# A minibinder for a Flavobacteriales peptidyl-prolyl cis-trans isomerase

The target was a peptidyl-prolyl cis-trans isomerase from Flavobacteriales.

Target sequence: MKYLKFLLIILPAALFFSCDSYSDEELNAFDAKIEKYLKRKNIECKKSASGLYYKILEEGEGDFIQFTDKVMVTYKGSFLSGETFDEQTEPIELKVSEQINAWKEIMLQLKKGSKAYMIAPPQLGYGGYEIEKVPPNSILVFELEVVDVM

Starting minibinder sequence: MTKEEFLELAYEIIDRFDDEETQRLLREMAEEAAGKDEQTRKQELRLLQALLEIYERKKRAAQ

Co-folded model of the target and the binder:
Amino acid sequence: MKYLKFLLIILPAALFFSCDSYSDEELNAFDAKIEKYLKRKNIECKKSASGLYYKILEEGEGDFIQFTDKVMVTYKGSFLSGETFDEQTEPIELKVSEQINAWKEIMLQLKKGSKAYMIAPPQLGYGGYEIEKVPPNSILVFELEVVDVM
Amino acid sequence: MTKEEFLELAYEIIDRFDDEETQRLLREMAEEAAGKDEQTRKQELRLLQALLEIYERKKRAAQ
């Protein structure tokens, strides 16, 4: 994952050497953690071919969002611990094609007014890279609302 | 899978999208992944397949 919006801090690649990929054992371990979390919270999610866990909470109206669209969204991002790493309570503009892969994938299933819940394993998030407030190999929980589509 | 095998499969998936700008962006993503290791290419293929499944479901729903 590229750190295009990271603060201007020069980090030597050797200090944060990370693989862009995960072994099958690591992928299975992420799935096990997510499934245990969902069972504990009594939340049922679909799991896509990419490994994204998601649930459409409100379908919304109009045409489905396209990969090339911009959207206005609010969202809350947290870890499995419940700790929030980012939250946008006022709508912000995002270009779908420029987001992490979990966001690319979920947006294609949504419309204006949609609400969704998803859990992204690290390969669909920031992978092995550390960004502000997000440690390497983080599983990310998102709740989001699409306010507008442009 | 090799870089060449990956790109061949990725382009087959991408060609099934109707929108040229979407195809262009997906090809850029695939080409970036192709330069990485075998597990990265495998993960990218899974993503492309998931995106295609969503796209095809949306096409059927528009009928």

All structures and binding outcomes here were computed, and none was checked by experiment.

## Helix 3 beside the target's Ser50

The first candidate changed Arg46 to Thr in binder helix 3, and predicted affinity turned out lower than for the starting design. The arginine had grazed the target's Asp24, Leu27, Ala49 and Ser50, whereas threonine settled against Ser50 alone. A long, positive side chain near Asp24 may have helped even without close contact. The starting design remained the reference, the best design so far and the parent of each new candidate.

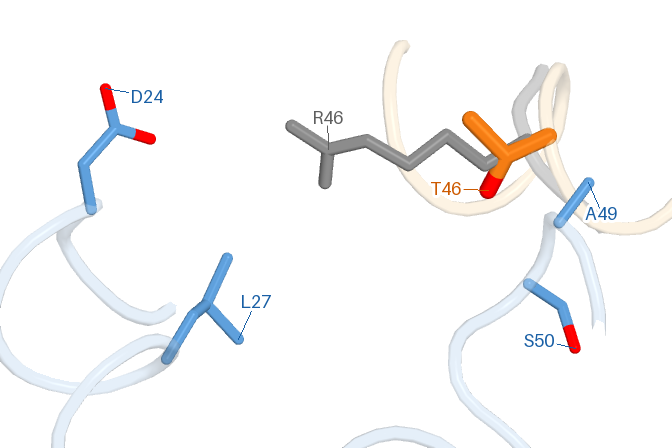
Arg46 to Thr, with the old side chain in gray, the new one in orange, and target Asp24, Leu27, Ala49 and Ser50 in blue. In every panel, a dashed line is a polar contact in that particular model; the text follows the consensus of the predictions, so the two can differ.

## Helix 2, the following loop and the ends of helix 3

In the variant with Glu21 to Leu in helix 2 and Lys36 to Leu in the loop, predicted recognition of the target was far poorer. Leu21 still rested on target Thr68, but Leu36 traded a salt bridge with target Asp20 for contact with Ser18. Binder Gln39 also lost its hydrogen bond to the target's Tyr22 backbone. Two charges disappeared together, so the cost could not be assigned to either.

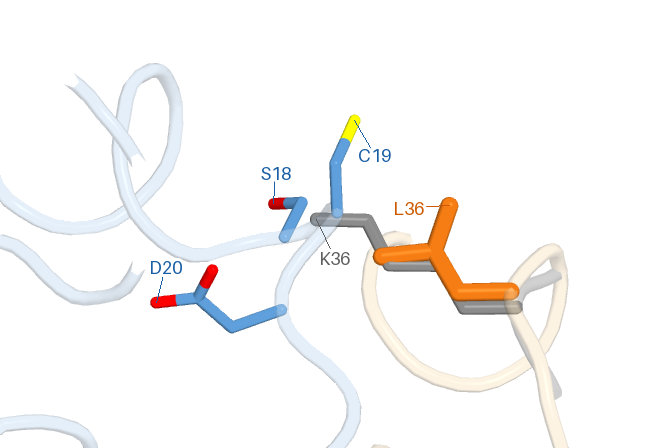
Lys36 to Leu beside target Ser18, Cys19 and Asp20.

With Leu26 to Ile in helix 2, the binder was predicted to bind about as before. Both isomers lay against target Phe67, whose hydrophobic ring apparently accepted either branching pattern. The mutation was not kept.

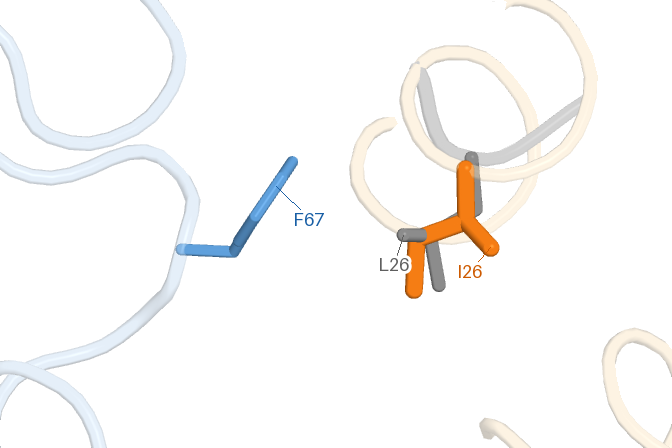
Leu26 to Ile next to target Phe67.

The modelled affinity conferred by Gln39 to Met and Arg57 to Gln, at opposite ends of helix 3, trailed far behind the reference. Methionine preserved contact with target Ser21 but, lacking an amide, lost the hydrogen bond to the Tyr22 backbone. Gln57 gave up the arginine's light contact with target Gln109. Either polar loss could have contributed.

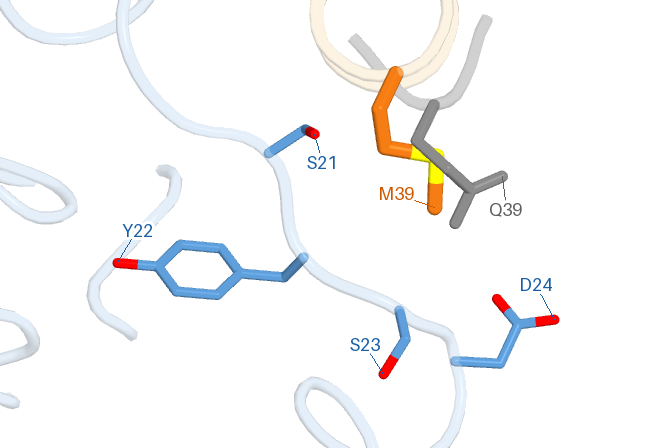
Gln39 to Met along the target stretch from Ser21 to Asp24.

## Along the target's Phe67, Asn101 and Gln123

For Glu21 to Gln, Thr22 to Asn, Leu47 to Ser and Arg57 to Ser together, the binding prediction was a loss. In helix 2, Gln21 and Asn22 only skimmed target Thr68 and Phe67. In helix 3, Ser47 gave up leucine's packing against target Asn101, and Ser57 had no lasting partner. Binder Met29 left target Lys104, and hydrogen bonds to the target backbone at Tyr22 and Ile65 vanished, suggesting that both helices had loosened.

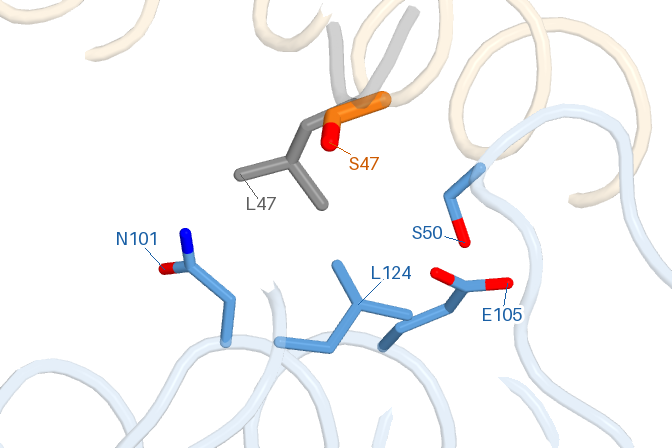
Leu47 to Ser among target Ser50, Asn101, Glu105 and Leu124.

The mutations Gln39 to Pro and Gln43 to Ile, early in helix 3, compromised predicted affinity. The new residues kept their respective contacts with target Ser21 and Gln123, but proline could not donate a hydrogen bond to the target's Tyr22 backbone. As with methionine, that missing bond was a plausible cause, though it was not isolated.

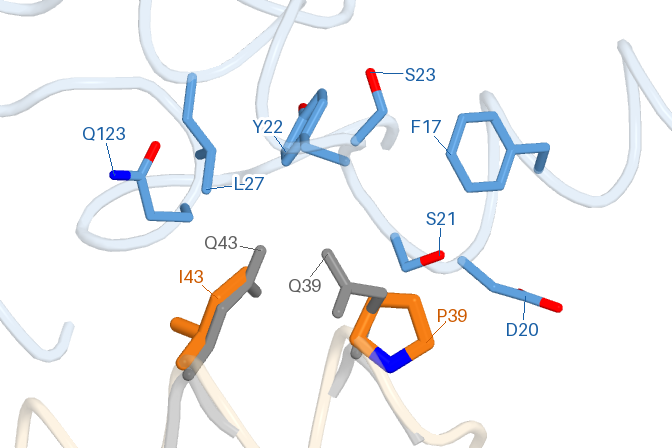
Gln39 to Pro and Gln43 to Ile, with target residues including Ser21, Tyr22 and Gln123.

Computed affinity following Met29 to Ser in helix 2 and Ile54 to Ser in helix 3 turned out lower. Methionine had spanned target Phe67 and Lys104, and serine held neither. Ser54 only brushed target Leu108 and Gln109, where isoleucine had nestled. Binder Ala50 gained contact with target Glu105, but hydrogen bonds to the target backbone at Tyr22 and Leu108 were lost. The small polar serines probably left too much space unfilled.

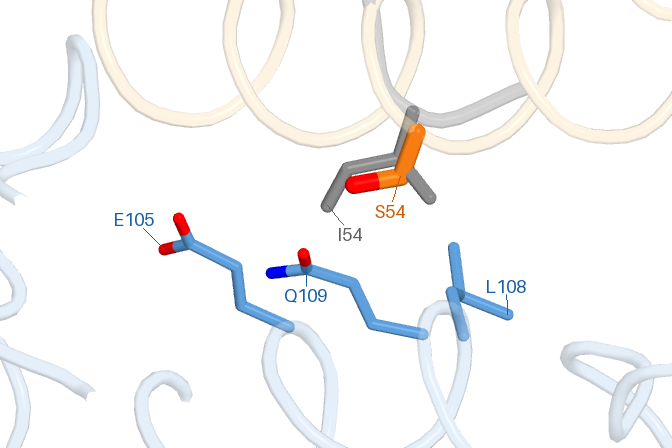
Ile54 to Ser facing target Glu105, Leu108 and Gln109.

In the candidate with Glu21 to Gln and Arg46 to Leu, modelled recognition was poorer. Gln21 stayed on target Thr68, while Leu46 remained loosely near target Ala49 and Ser50 but no longer reached Asp24 or Leu27. This echoed the threonine result and fitted a role for arginine's reach or charge, although Gln21 may have shared the blame.

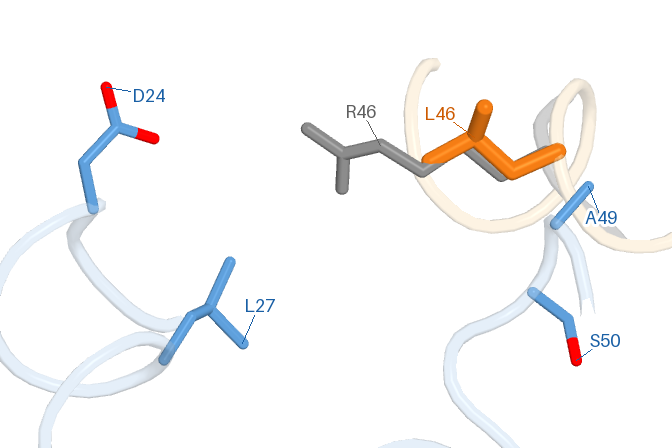
Arg46 to Leu near target Asp24, Leu27, Ala49 and Ser50.

## The binder loop and the target's N-terminal stretch

Carrying Leu26 to Tyr and Asp37 to Tyr, the binder was expected to bind less readily. Tyr26 left target Phe67 for a glancing contact with Leu108. In the loop, Tyr37 exchanged a hydrogen bond to target Ser21 for packing against Ala13. Although the backbone of binder Gln39 picked up a bond to Ser21, helix 2 lost further contacts with target Thr68, Phe67 and Lys104, perhaps because the bulky rings disturbed its seating.

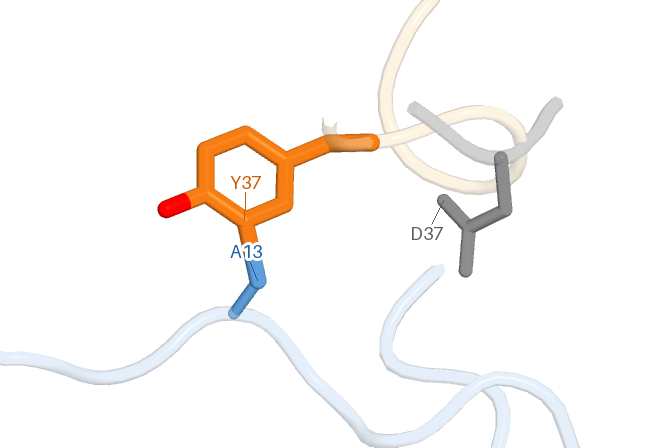
Asp37 to Tyr near target Ala13, with the old binder laid onto the new pose.

The predicted affinity conferred by Lys36 to Arg roughly equalled that of the reference, which stayed in place. Arginine lost the salt bridge to target Asp20 and only grazed Phe17 and Ser18. That bridge therefore seemed dispensable, at least while the position stayed positive.

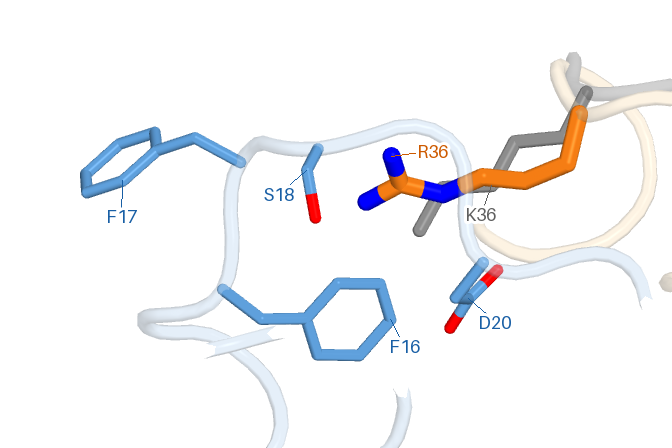
Lys36 to Arg beside target Phe16, Phe17, Ser18 and Asp20.

## The target-facing side of helix 3

For Leu26 to Met with Ala50 to Gln, the binding prediction was a gain. Methionine maintained the contact with target Phe67. Alanine had met only target Ser50, but the longer glutamine also reached Ser48 and Glu105, a polar patch suited to an amide. Binder Glu44 gained a hydrogen bond to target Asn101, while binder Lys42 lost its salt bridge to target Asp24. Glutamine's wider reach offered an explanation, but neither mutation was tested alone. Both entered the new reference.

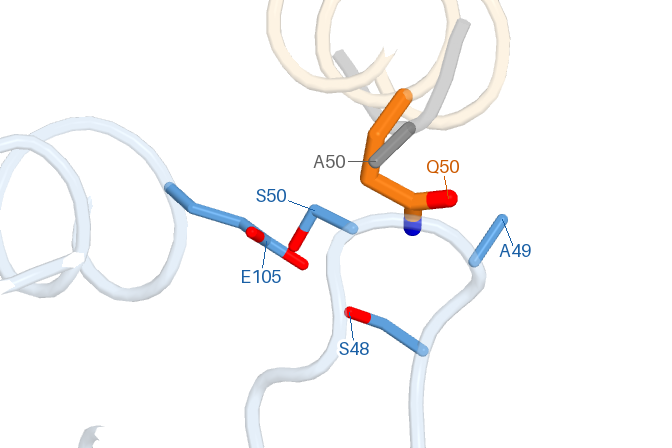
Ala50 to Gln among target Ser48, Ala49, Ser50 and Glu105.

The mutations Thr40 to Arg and Gln43 to Val left predicted affinity about intact. Threonine had lightly touched target Asp20 and Ser21, and arginine merely skimmed Asp20, forming no salt bridge. Valine kept the contact with target Gln123, and binder Leu25 added one with target Thr68. Position 43 apparently did not need an amide, but neither mutation was carried forward.

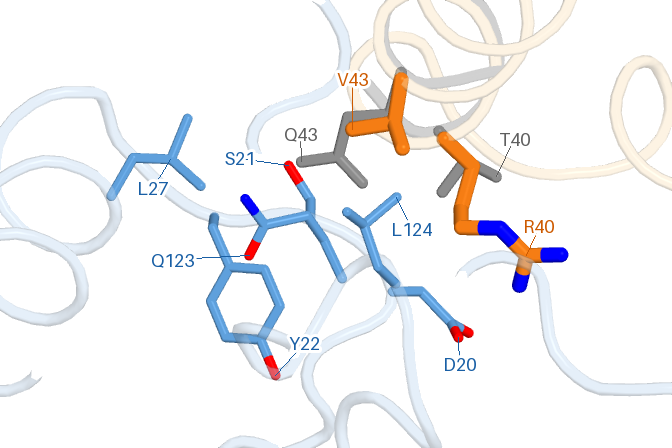
Gln43 to Val and Thr40 to Arg, with target residues including Asp20, Ser21 and Gln123.

Modelled affinity following Leu47 to Phe turned out higher. Leucine had leaned on target Asn101, and the ring extended this contact to Lys104 and Leu124. Binder Gln50 left target Ser48 but gained a hydrogen bond to Glu105, which binder Ile54 now also touched. A broad hydrophobic ring probably filled the space between the target's leucine and the carbon chain of its lysine better. This single mutation earned the credit and joined the reference.

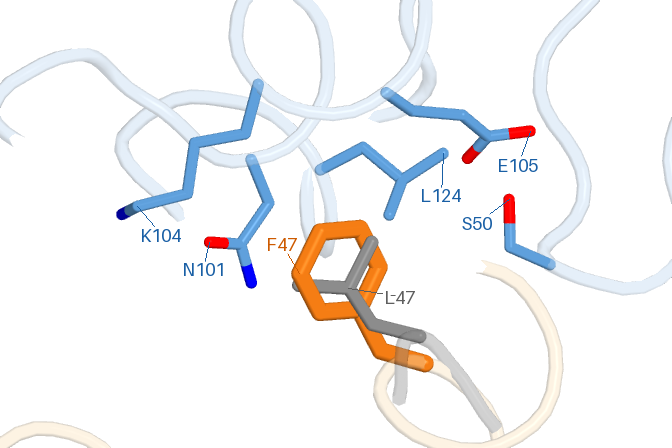
Leu47 to Phe among target Ser50, Asn101, Lys104, Glu105 and Leu124.

In the variant with Glu12 to Ala, Gln43 to Ile, Glu44 to Ala and Tyr55 to His, predicted recognition was better. Position 12, in helix 1, had no lasting target contact before or after. Ile43 stayed on target Gln123, and His55 lost tyrosine's faint contact with target Gln66. Glu44 had by now only brushed target Asn101, whereas Ala44 sat against Phe17.

Binder Met29 and Glu32 also gained contact with target Phe16, Glu32 bonding to its backbone, while binder Leu51 and Ile54 lost contacts with target Leu108 and Glu105, respectively. Removing bulk and charge at position 44 may have made room for the target's aromatic loop, but no mutation was isolated. All four passed into the reference.

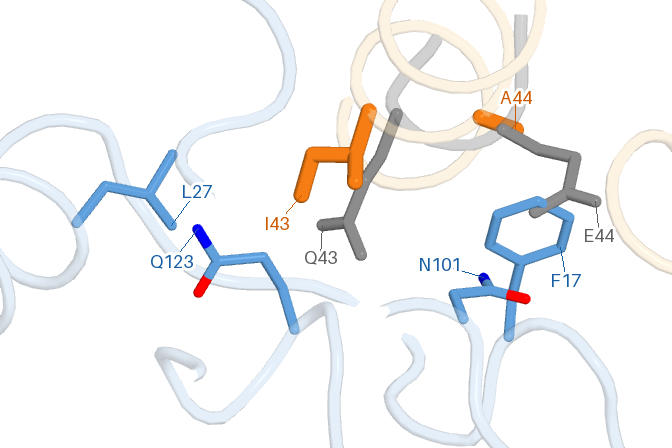
Gln43 to Ile and Glu44 to Ala with target Phe17, Leu27, Asn101 and Gln123.

## The start of helix 2 and the target's Glu105 patch

With Thr22 to Phe, the binder was predicted to bind far less readily. Threonine had rested on target Phe67, but phenylalanine found no steady partner and the pose shifted. Binder Met29 left target Lys104, and binder Glu32 lost its contact with target Phe16 and its bond to the Phe17 backbone. The ring was probably too large for a site that suited a compact side chain.

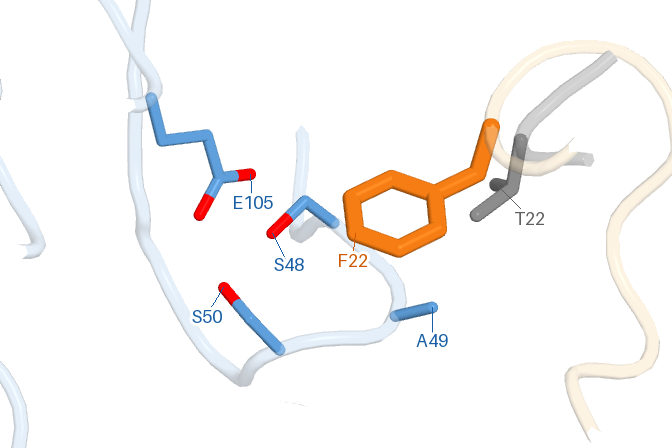
Thr22 to Phe, with the old binder laid onto the new pose and target Ser48, Ala49, Ser50 and Glu105 drawn.

The computed affinity conferred by Glu21 to Ile fell far short of the reference. Glutamate had lain against target Thr68, whereas isoleucine held no lasting contact and the binder adopted a different pose. Glutamate generally suits the start of a helix better than a beta-branched residue does, but the lost contact alone did not explain so large a change.

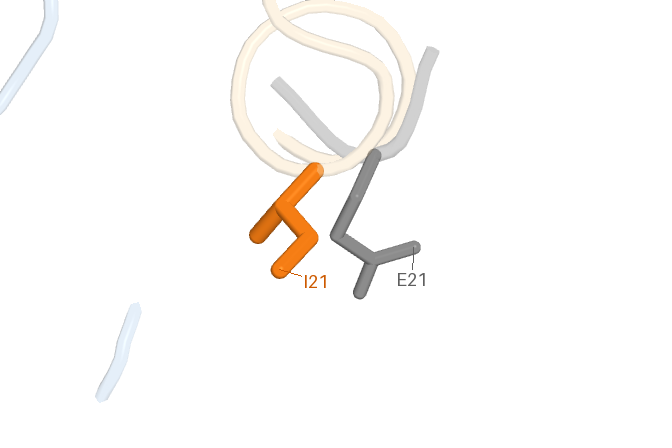
Glu21 to Ile, with the old binder laid onto the new pose and no target residue near enough to draw.

For Glu21 to Arg, Gln50 to Arg, Leu51 to Ile and Ile54 to Val, the binding prediction was a large loss. Arg21 and Val54 kept their predecessors' contacts, and Ile51 added target Leu108. Arg50 even formed a salt bridge with target Glu105 and hydrogen bonds to target Tyr54 and Gln109. In helix 2, however, Met26 left target Phe67, Met29 left target Lys104, and Glu32 lost its bond to the target's Phe16 backbone. Gains on one helix apparently failed to offset losses on the other.

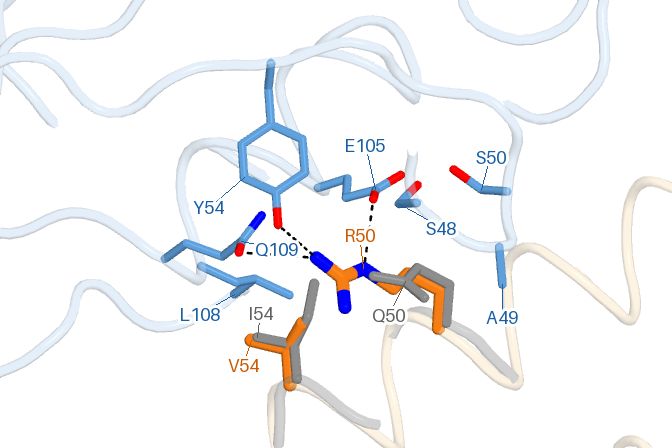
Gln50 to Arg and Ile54 to Val, with target residues including Tyr54, Glu105, Leu108 and Gln109.

## The whole interface

The best design overall combined Glu12 to Ala, Leu26 to Met, Gln43 to Ile, Glu44 to Ala, Leu47 to Phe, Ala50 to Gln and Tyr55 to His. Its predicted binding was far better than that of the starting design, and its interface was modelled with confidence.

Final sequence: MTKEEFLELAYAIIDRFDDEETQRLMREMAEEAAGKDEQTRKIALRFLQQLLEIHERKKRAAQ

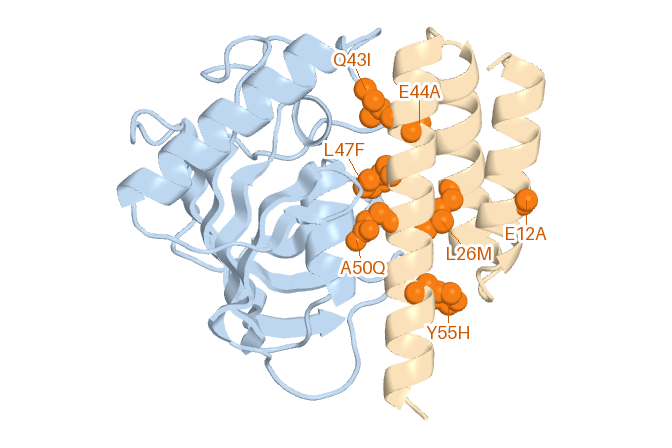
The final complex, with the target in pale blue, the binder in pale orange and the side chains that differ from the start as orange spheres.

On binder helix 3, the predictions favored an aromatic ring at 47, which ended up among target Phe17, Asn101, Lys104 and Leu124. With less certainty, because mutations came in groups, they favored glutamine at 50 for target Glu105, alanine at 44 for target Phe17, and a hydrophobic residue such as isoleucine at 54 for target Leu108. Binder Gln39 and Lys58 bonded to the target backbone at either end of the helix, and binder Arg46 and Arg57 appeared worth keeping. Position 43 accepted branched hydrophobic residues.

On helix 2, the predictions favored glutamate at 21 beside target Thr68, with compact threonine at 22 and a nonaromatic hydrophobic side chain at 26 against target Phe67. Binder Met29 and Glu32 held the target's Phe16 and Phe17. The results argued against replacing binder Glu21, placing rings at 22 or perhaps 26, removing the amide at 39, and shrinking the packing residues at 29, 47 and 54 to serine. Added bulk was favored where it widened contact while leaving both helices seated.